Client: The target is 7,8-dihydroneopterin aldolase from Bacteroidales, an enzyme of folate synthesis. The site spans a short helix and neighboring strands and loops.

Target sequence: MDTAISLEKMRFYAYHGVSEQERTVGNDYEVTLKVSAPVQGAMEDDSLYHTINYAELYELVKQEMEIPSCLIEHVAGRIVKRLRQEYPRITAIALKVTKIHPPISGEVESASFELFCQSPFEEIS

Starting minibinder, 76 residues: MSPLEEARKLLKEAAEIAKKYEKKKRLSLKDYYKLKRLLSKIFIVKKKLKDNPKAQKFIKKKFNEYFKVMKKARKQ

Predicted structure:
């Protein structure tokens, strides 16, 4: 059985960016995370022991979003690395990191980095 | 427009939004994102005034004031 746990549209205020004004003023971000893992035991016996705790996933994402990076790609990479290290049962990860109303000269509502990876995973340094 | 004139204009616009916040203790999403954009522009114009210490000090004080308004409005 292929099962997934999703955290949709998690909102954060963070200081990622290349420009000095982005790192000083900050921006609103939206993160969507979907992880695939075997949670069939929790479906059968109502136990947190047999599932991935989505509150722990939220805290993981929050902690990484609180550490500034120049690139949202780098933030996404840190999130993936920790997920693989702390949740070895994860078989696939879909992650989207969105900067809302980015400070560019054009009129865009958001800019996003999106990834999907699955087992067997490649090494991430 | 000179950097000093630009700073005055930007600070006036930010002050108008801050006044709306103080009256209602909230901001519309439009005004919230406008204030964030103004803060970015104020930060940039402050750097253009590096040879004017009085302007630098005043703008920094107002930036911090309006940044605090923006953060409070976000938590509404």
């Amino acid at each position: 059985m292929d099962t997934a746990i999703s955290l949709e549209k998690m909102r954060f205020y963070a200081y990622h960016g290349v420009s000095e004004q982005e790192r000083t003023v900050g921006n609103d971000y939206e993160v969507t995370l979907k992880v695939s893992a075997p949670v069939q035991g929790a479906m059968e016996d109502d136990s947190l022991y047999h599932t991935i705790n989505y509150a722990e996933l939220y805290e993981l994402v929050k902690q990484e979003m609180e550490i500034p990076s120049c690139l949202i790609e780098h933030v996404a990479g840190r999130i993936v690395k920790r997920l693989r290290q702390e949740y070895p049962r994860i078989t696939a990860i879909a992650l989207k990191v969105t900067k809302i109303h980015p400070p560019i000269s054009g009129e865009v509502e958001s800019a996003s980095f999106e990834l999907f990876c699955q087992s067997p995973f490649e090494e991430i340094s | 427009m000179s950097p000093l004139e630009e700073a005055r204009k930007l600070l006036k616009e930010a002050a108008e939004i801050a006044k709306k916040y103080e009256k209602k203790k909230r901001l519309s999403l439009k005004d919230y994102y406008k204030l964030k954009r103004l803060l970015s522009k104020i930060f940039i114009v402050k750097k253009k005034l590096k040879d004017n210490p009085k302007a630098q000090k005043f703008i920094k004080k107002k930036f911090n004031e309006y940044f605090k308004v923006m953060k409070k409005a976000r938590k509404q």

How do they meet?

Consultant: The binder's second and third helices lie against target E20, Q21, T24 and V25 on the helix, and reach Y13, D28 and I100 on the strands. All structures and binding effects here are computed, and none has been tested experimentally.

Client: Binder Y33, on helix 2, rests against target I100 and H101. What does Y33R do?

Consultant: The predicted effect is strongly negative. Arginine keeps target H101 but loses I100, and several contacts with the target helix disappear. The aromatic ring probably covers this patch better than a flexible, charged chain.

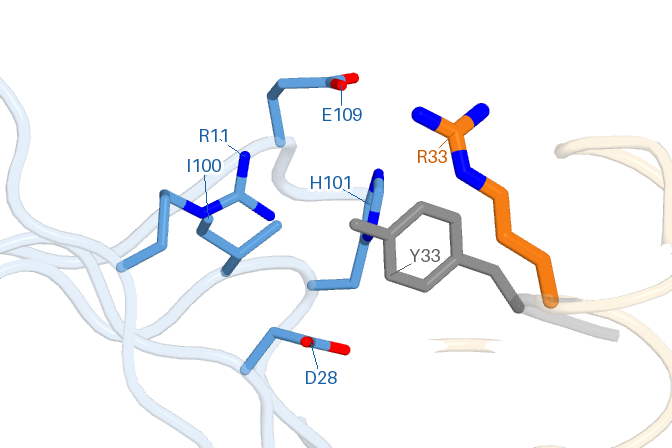
Y33R near target I100 and H101, with the old side chain gray, the new one orange and target residues blue. These views use one predicted model apiece and draw its polar contacts as dashes; the description keeps to bonds found in a majority of the models.

Client: On helix 3, binder F63 touches target T24 and V25. What about F63Y?

Consultant: It is computed to be highly unfavorable, and no reliable bound arrangement emerges. The added hydroxyl may be hard to accommodate against this largely nonpolar patch.

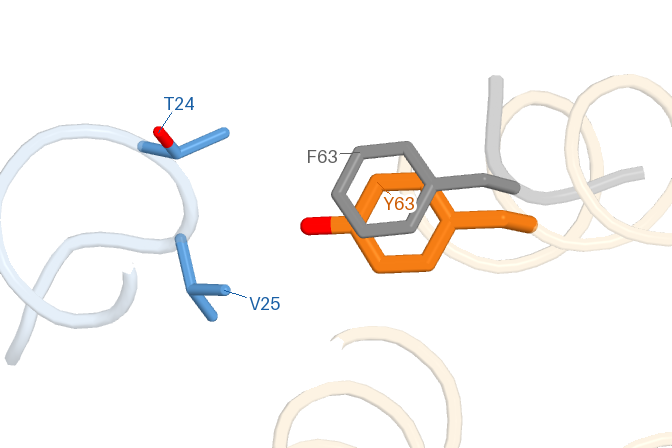
F63Y beside target T24 and V25.

Client: And K36R+L39A+K71E? Binder K36 touches target Y13 and forms a salt bridge with D28, L39 meets target V25, and K71 contacts target Y13 and Y15.

Consultant: The predicted effect is strongly negative. The binder shifts: R36 meets target G26 and N27, A39 only grazes target Q21, and E71 has no lasting partner. Lost packing may contribute, but the three replacements cannot be judged separately.

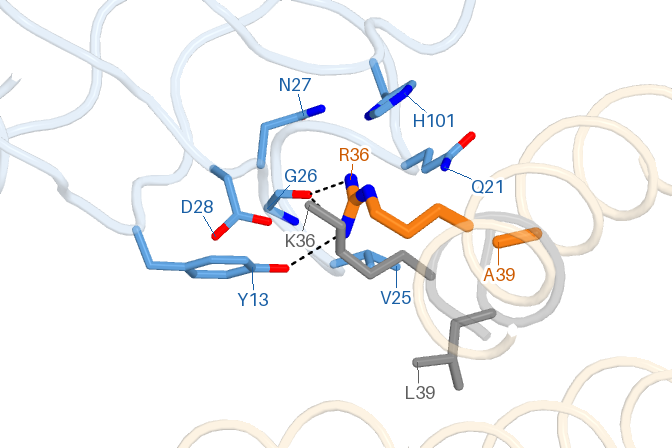
K36R and L39A with target Q21, V25, G26, N27 and D28.

Client: Binder Y32 lies against target D28 and hydrogen-bonds to it. How does Y32V fare?

Consultant: This variant is computed to be unfavorable. Valine makes no stable contact, and binder K36 loses its salt bridge to target D28. New hydrogen bonds elsewhere apparently do not make up for tyrosine's reach and hydroxyl.

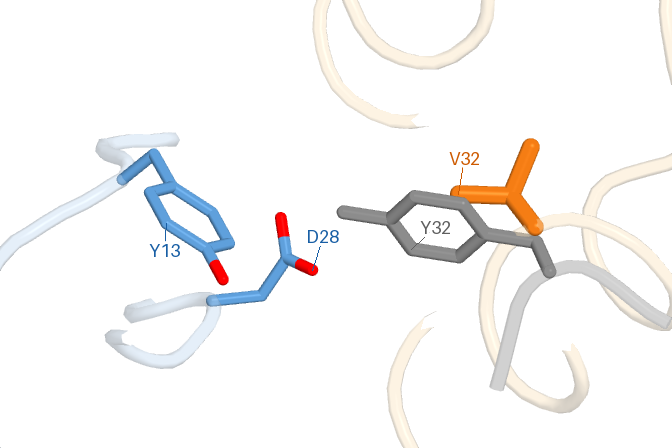
Y32V near target Y13 and D28.

Client: What happens with I44H, where the isoleucine sits against target Q21?

Consultant: A large negative effect is predicted. Histidine still touches target Q21, and binder S40 gains a hydrogen bond to it, while binder L39 leaves target V25. These modest changes do not explain so large a penalty.

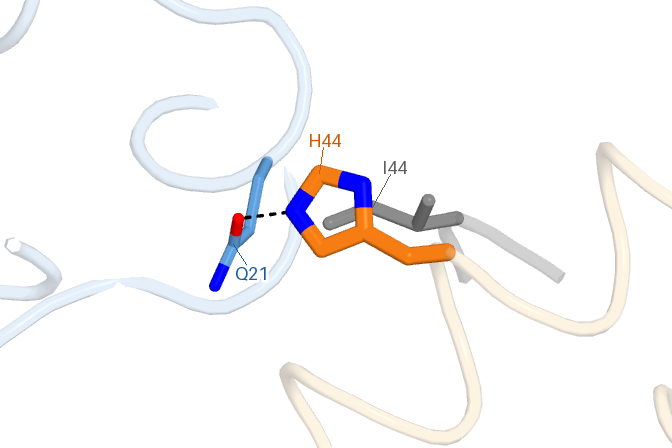
I44H beside target Q21.

Client: Binder R74 leans on target Y13 and pairs with the charge of D28. What of R74L?

Consultant: It is computed to be very unfavorable, leaving the binder without a dependable placement. Leucine cannot form a salt bridge, which suggests that the charge pairing matters.

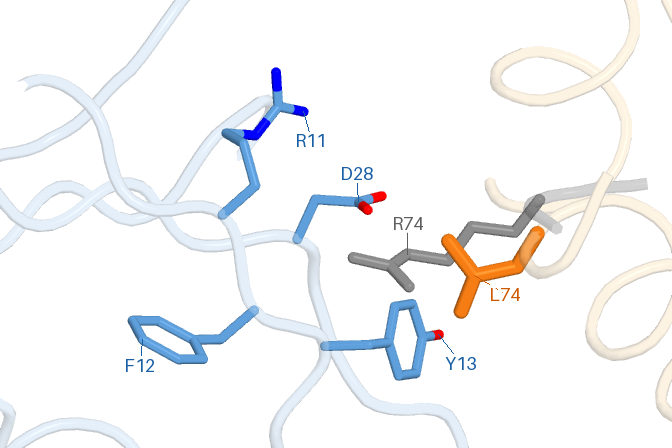
R74L near target Y13 and D28.

Client: K36Q+L39P+R74K changes two residues that contact target Y13 and D28, and one that meets target V25. What is predicted?

Consultant: The effect is strongly negative, with no trustworthy model of the complex. Proline may disrupt helix 2, and glutamine removes a charge, although neither cause is isolated.

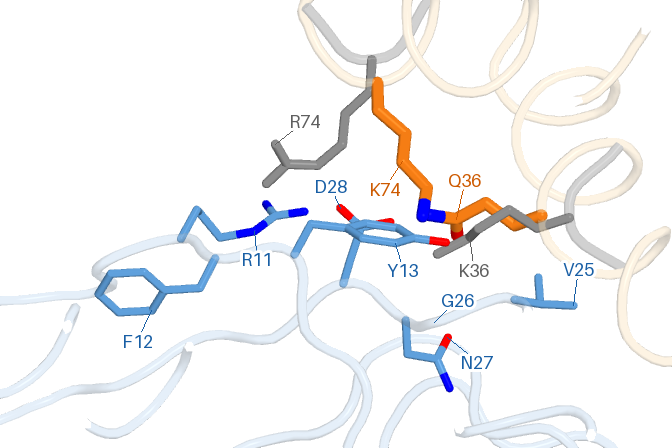
K36Q and R74K, overlaid on the earlier design's pose, near target Y13 and D28.

Client: How about K36R+L39Q+F43A? Binder K36 meets target Y13 and D28, L39 meets target V25, and F43 covers target E20, Q21 and T24.

Consultant: Together they are computed to be highly unfavorable, and the binder's position becomes uncertain. Stripping two hydrophobic side chains from the face that meets the target helix is a plausible cause.

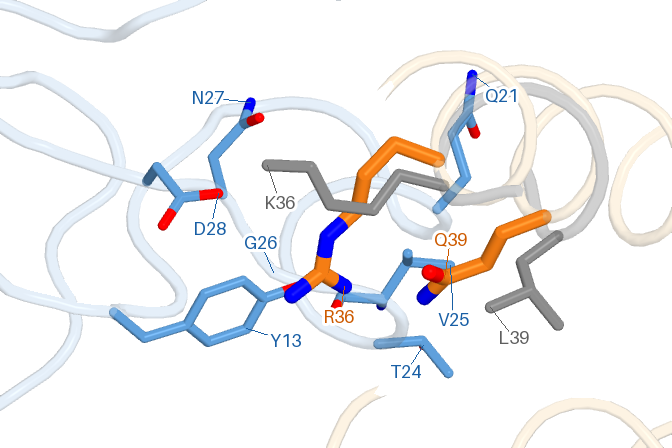
K36R and L39Q, overlaid on the earlier design's pose, near target Y13, V25 and D28.

Client: And K36R alone, replacing the lysine that contacts target Y13 and D28?

Consultant: The predicted effect is positive, and this becomes the best design so far. Arginine gives up target Y13 but keeps the D28 salt bridge, lies against N27 and hydrogen-bonds to the backbone of I100 and H101. Its branched guanidinium group probably helps by serving several partners at once. The earlier variants containing K36R therefore likely suffer from their other replacements.

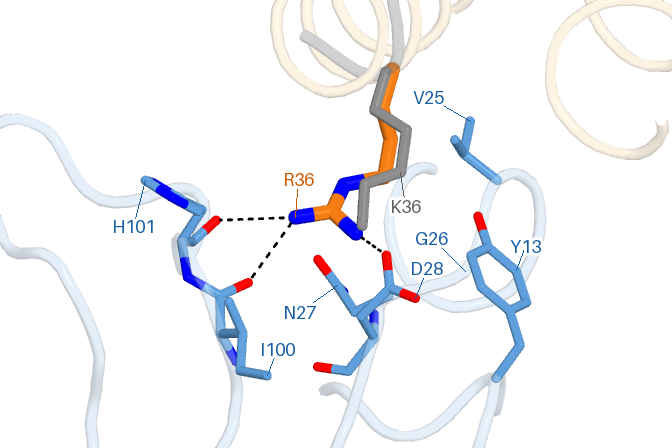
K36R among target N27, D28, I100 and H101.

Client: With K36R carried forward, what does F43L do to the position covering target E20, Q21 and T24?

Consultant: Predicted binding is essentially unchanged, so F43 stays. Leucine loses target E20 but retains Q21 and T24, suggesting that an aromatic ring is not essential here.

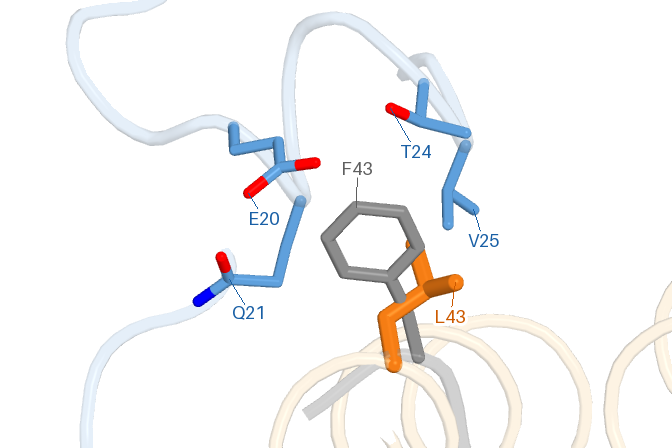
F43L beside target E20, Q21 and T24.

Client: What about Y21F+S40H+I44V? Binder Y21, on helix 1, has no regular target contact, while S40 and I44 both touch target Q21.

Consultant: The combination is computed to be favorable, and all three join K36R in the best design so far. Binder H40 reaches target Q21, E22, V25 and P103 and hydrogen-bonds to the G26 backbone. Binder V44 keeps target Q21, F21 stays out of contact, and F63 loses target T24. Histidine filling space that serine leaves open is a plausible explanation, but no variant tests it alone.

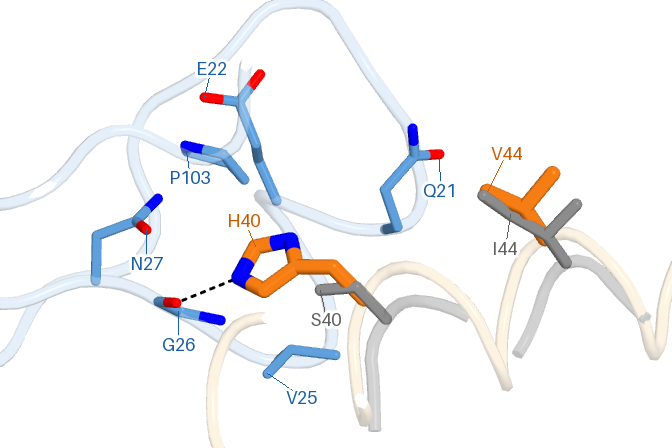
S40H and I44V with target Q21, E22, V25, G26 and P103.

Client: In this new background, binder F43 still covers target E20, Q21 and T24. How does F43L fare here?

Consultant: The predicted effect is again about neutral, and F43 is retained. Leucine touches target Q21, T24 and V25, while binder K47 and F63 pick up contacts. A longer contact list evidently need not improve predicted binding.

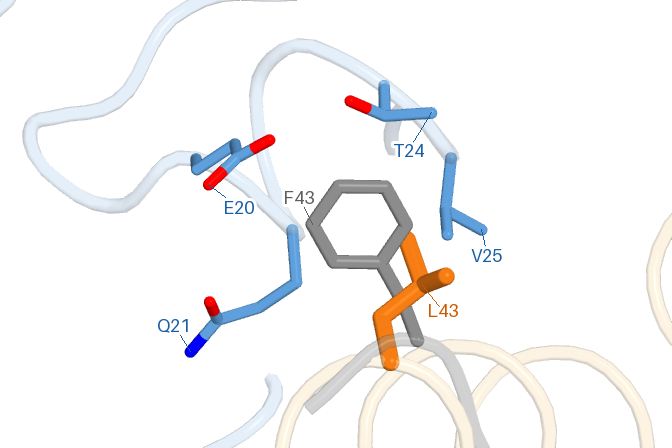
F43L with target E20, Q21, T24 and V25.

Client: Consider Y32N+K71R+R74D. Binder Y32 bonds to target D28, K71 now only brushes target Y13 and Y15, and R74 engages target Y13 and D28.

Consultant: That variant is computed to be very unfavorable and has no reliable placement. Aspartate may repel target D28 just as the tyrosine is lost, though the individual contributions are unknown.

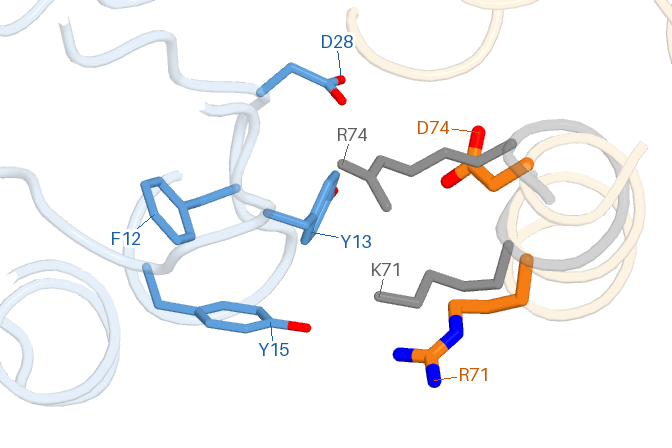
R74D and K71R, overlaid on the earlier design's pose, near target Y13, Y15 and D28.

Client: And Y33H+R36L+H40I? Binder Y33 touches target I100 and H101, R36 links their backbone to target D28, and H40 spans the target helix, G26 and P103.

Consultant: The predicted effect is strongly negative. Binder H33 hydrogen-bonds to target H101 but loses I100, L36 merely skims the surface, and I40 keeps target Q21, V25 and P103 without the G26 bond. Nonpolar side chains at 36 and 40 cannot supply the salt bridge or backbone hydrogen bonds, which likely contributes.

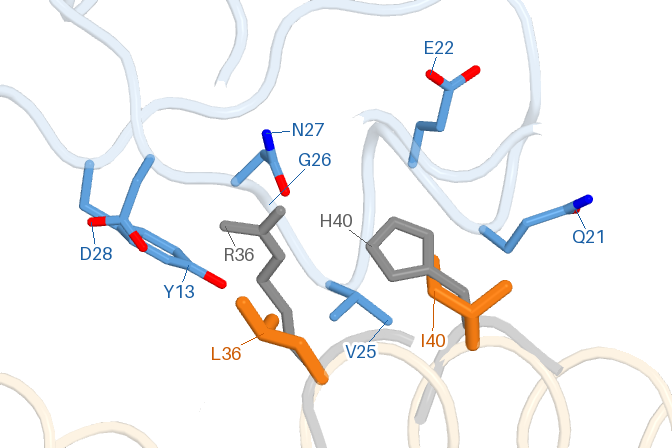
H40I and R36L with target Q21, V25, G26 and D28.

Client: What does Y32R+F43Y+V44L do? Binder Y32 contacts target D28, F43 covers target E20, Q21 and T24, and V44 meets target Q21.

Consultant: It is computed to be highly unfavorable. No convincing complex emerges, so contacts cannot show which replacement is responsible.

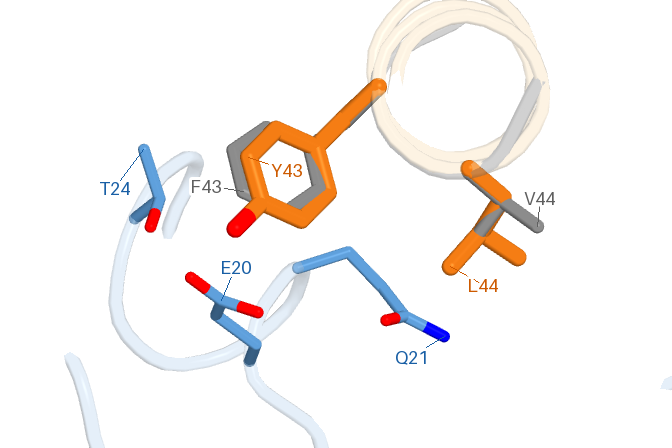
F43Y and V44L, overlaid on the earlier design's pose, near target E20, Q21 and T24.

Client: Binder L39 rests on target V25. What about L39A by itself?

Consultant: Its predicted effect is negative. Alanine hardly reaches target V25, binder M70 loses target Y13, and binder R74 loses its salt bridge to target D28. Leucine may both cover the valine and help keep helix 3 positioned.

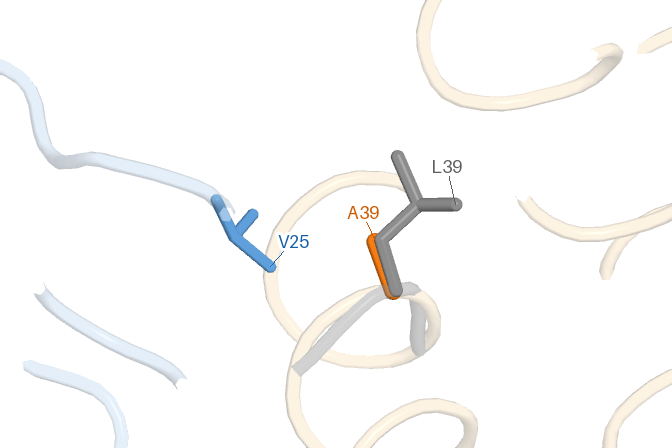
L39A beside target V25.

Client: And Y32W+F43Q+F67W? Binder Y32 bonds to target D28, F43 lies over target E20, Q21 and T24, and F67 touches target V25.

Consultant: A strongly negative effect is predicted, with the bound arrangement unresolved. The tryptophans may crowd the interface while glutamine reduces hydrophobic cover, but these possibilities are not separated.

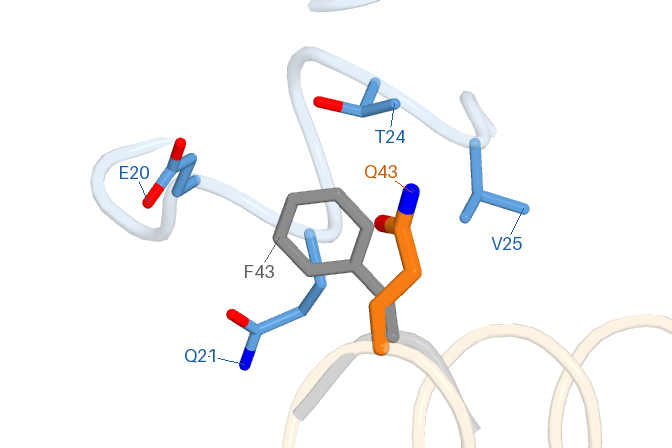
F43Q, overlaid on the earlier design's pose, near target E20, Q21, T24 and V25.

Client: Which design is best overall?

Consultant: It carries Y21F+K36R+S40H+I44V and is computed to be far more favorable than the start, with a confidently modeled interface.

Its sequence: MSPLEEARKLLKEAAEIAKKFEKKKRLSLKDYYKLRRLLHKIFVVKKKLKDNPKAQKFIKKKFNEYFKVMKKARKQ

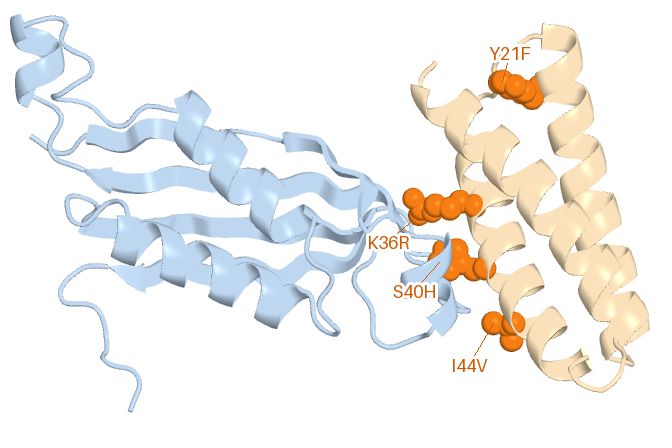
The final complex, with the target pale blue, the binder pale orange and side chains that differ from the start as orange spheres.

Client: What does this target want from a binder?

Consultant: Around target D28, the predictions favor long side chains that donate hydrogen bonds or carry positive charge: binder Y32, R36 and R74, with R36 also reaching the target backbone. Binder Y33 covers target I100 and H101, while M70 and R74 rest on target Y13.

Along the target helix, they favor hydrophobic binder residues L39, F63 and F67 around target V25, and phenylalanine or leucine at 43. Histidine at 40 and valine at 44 are favored as part of a set with F21.

The predictions argue against shortening 32 to valine or 39 to alanine, and against arginine at 33, histidine at 44, tyrosine at 63 or leucine at 74. Overall, they favor keeping the nonpolar contacts intact while adding hydrogen bonds to the target's exposed backbone.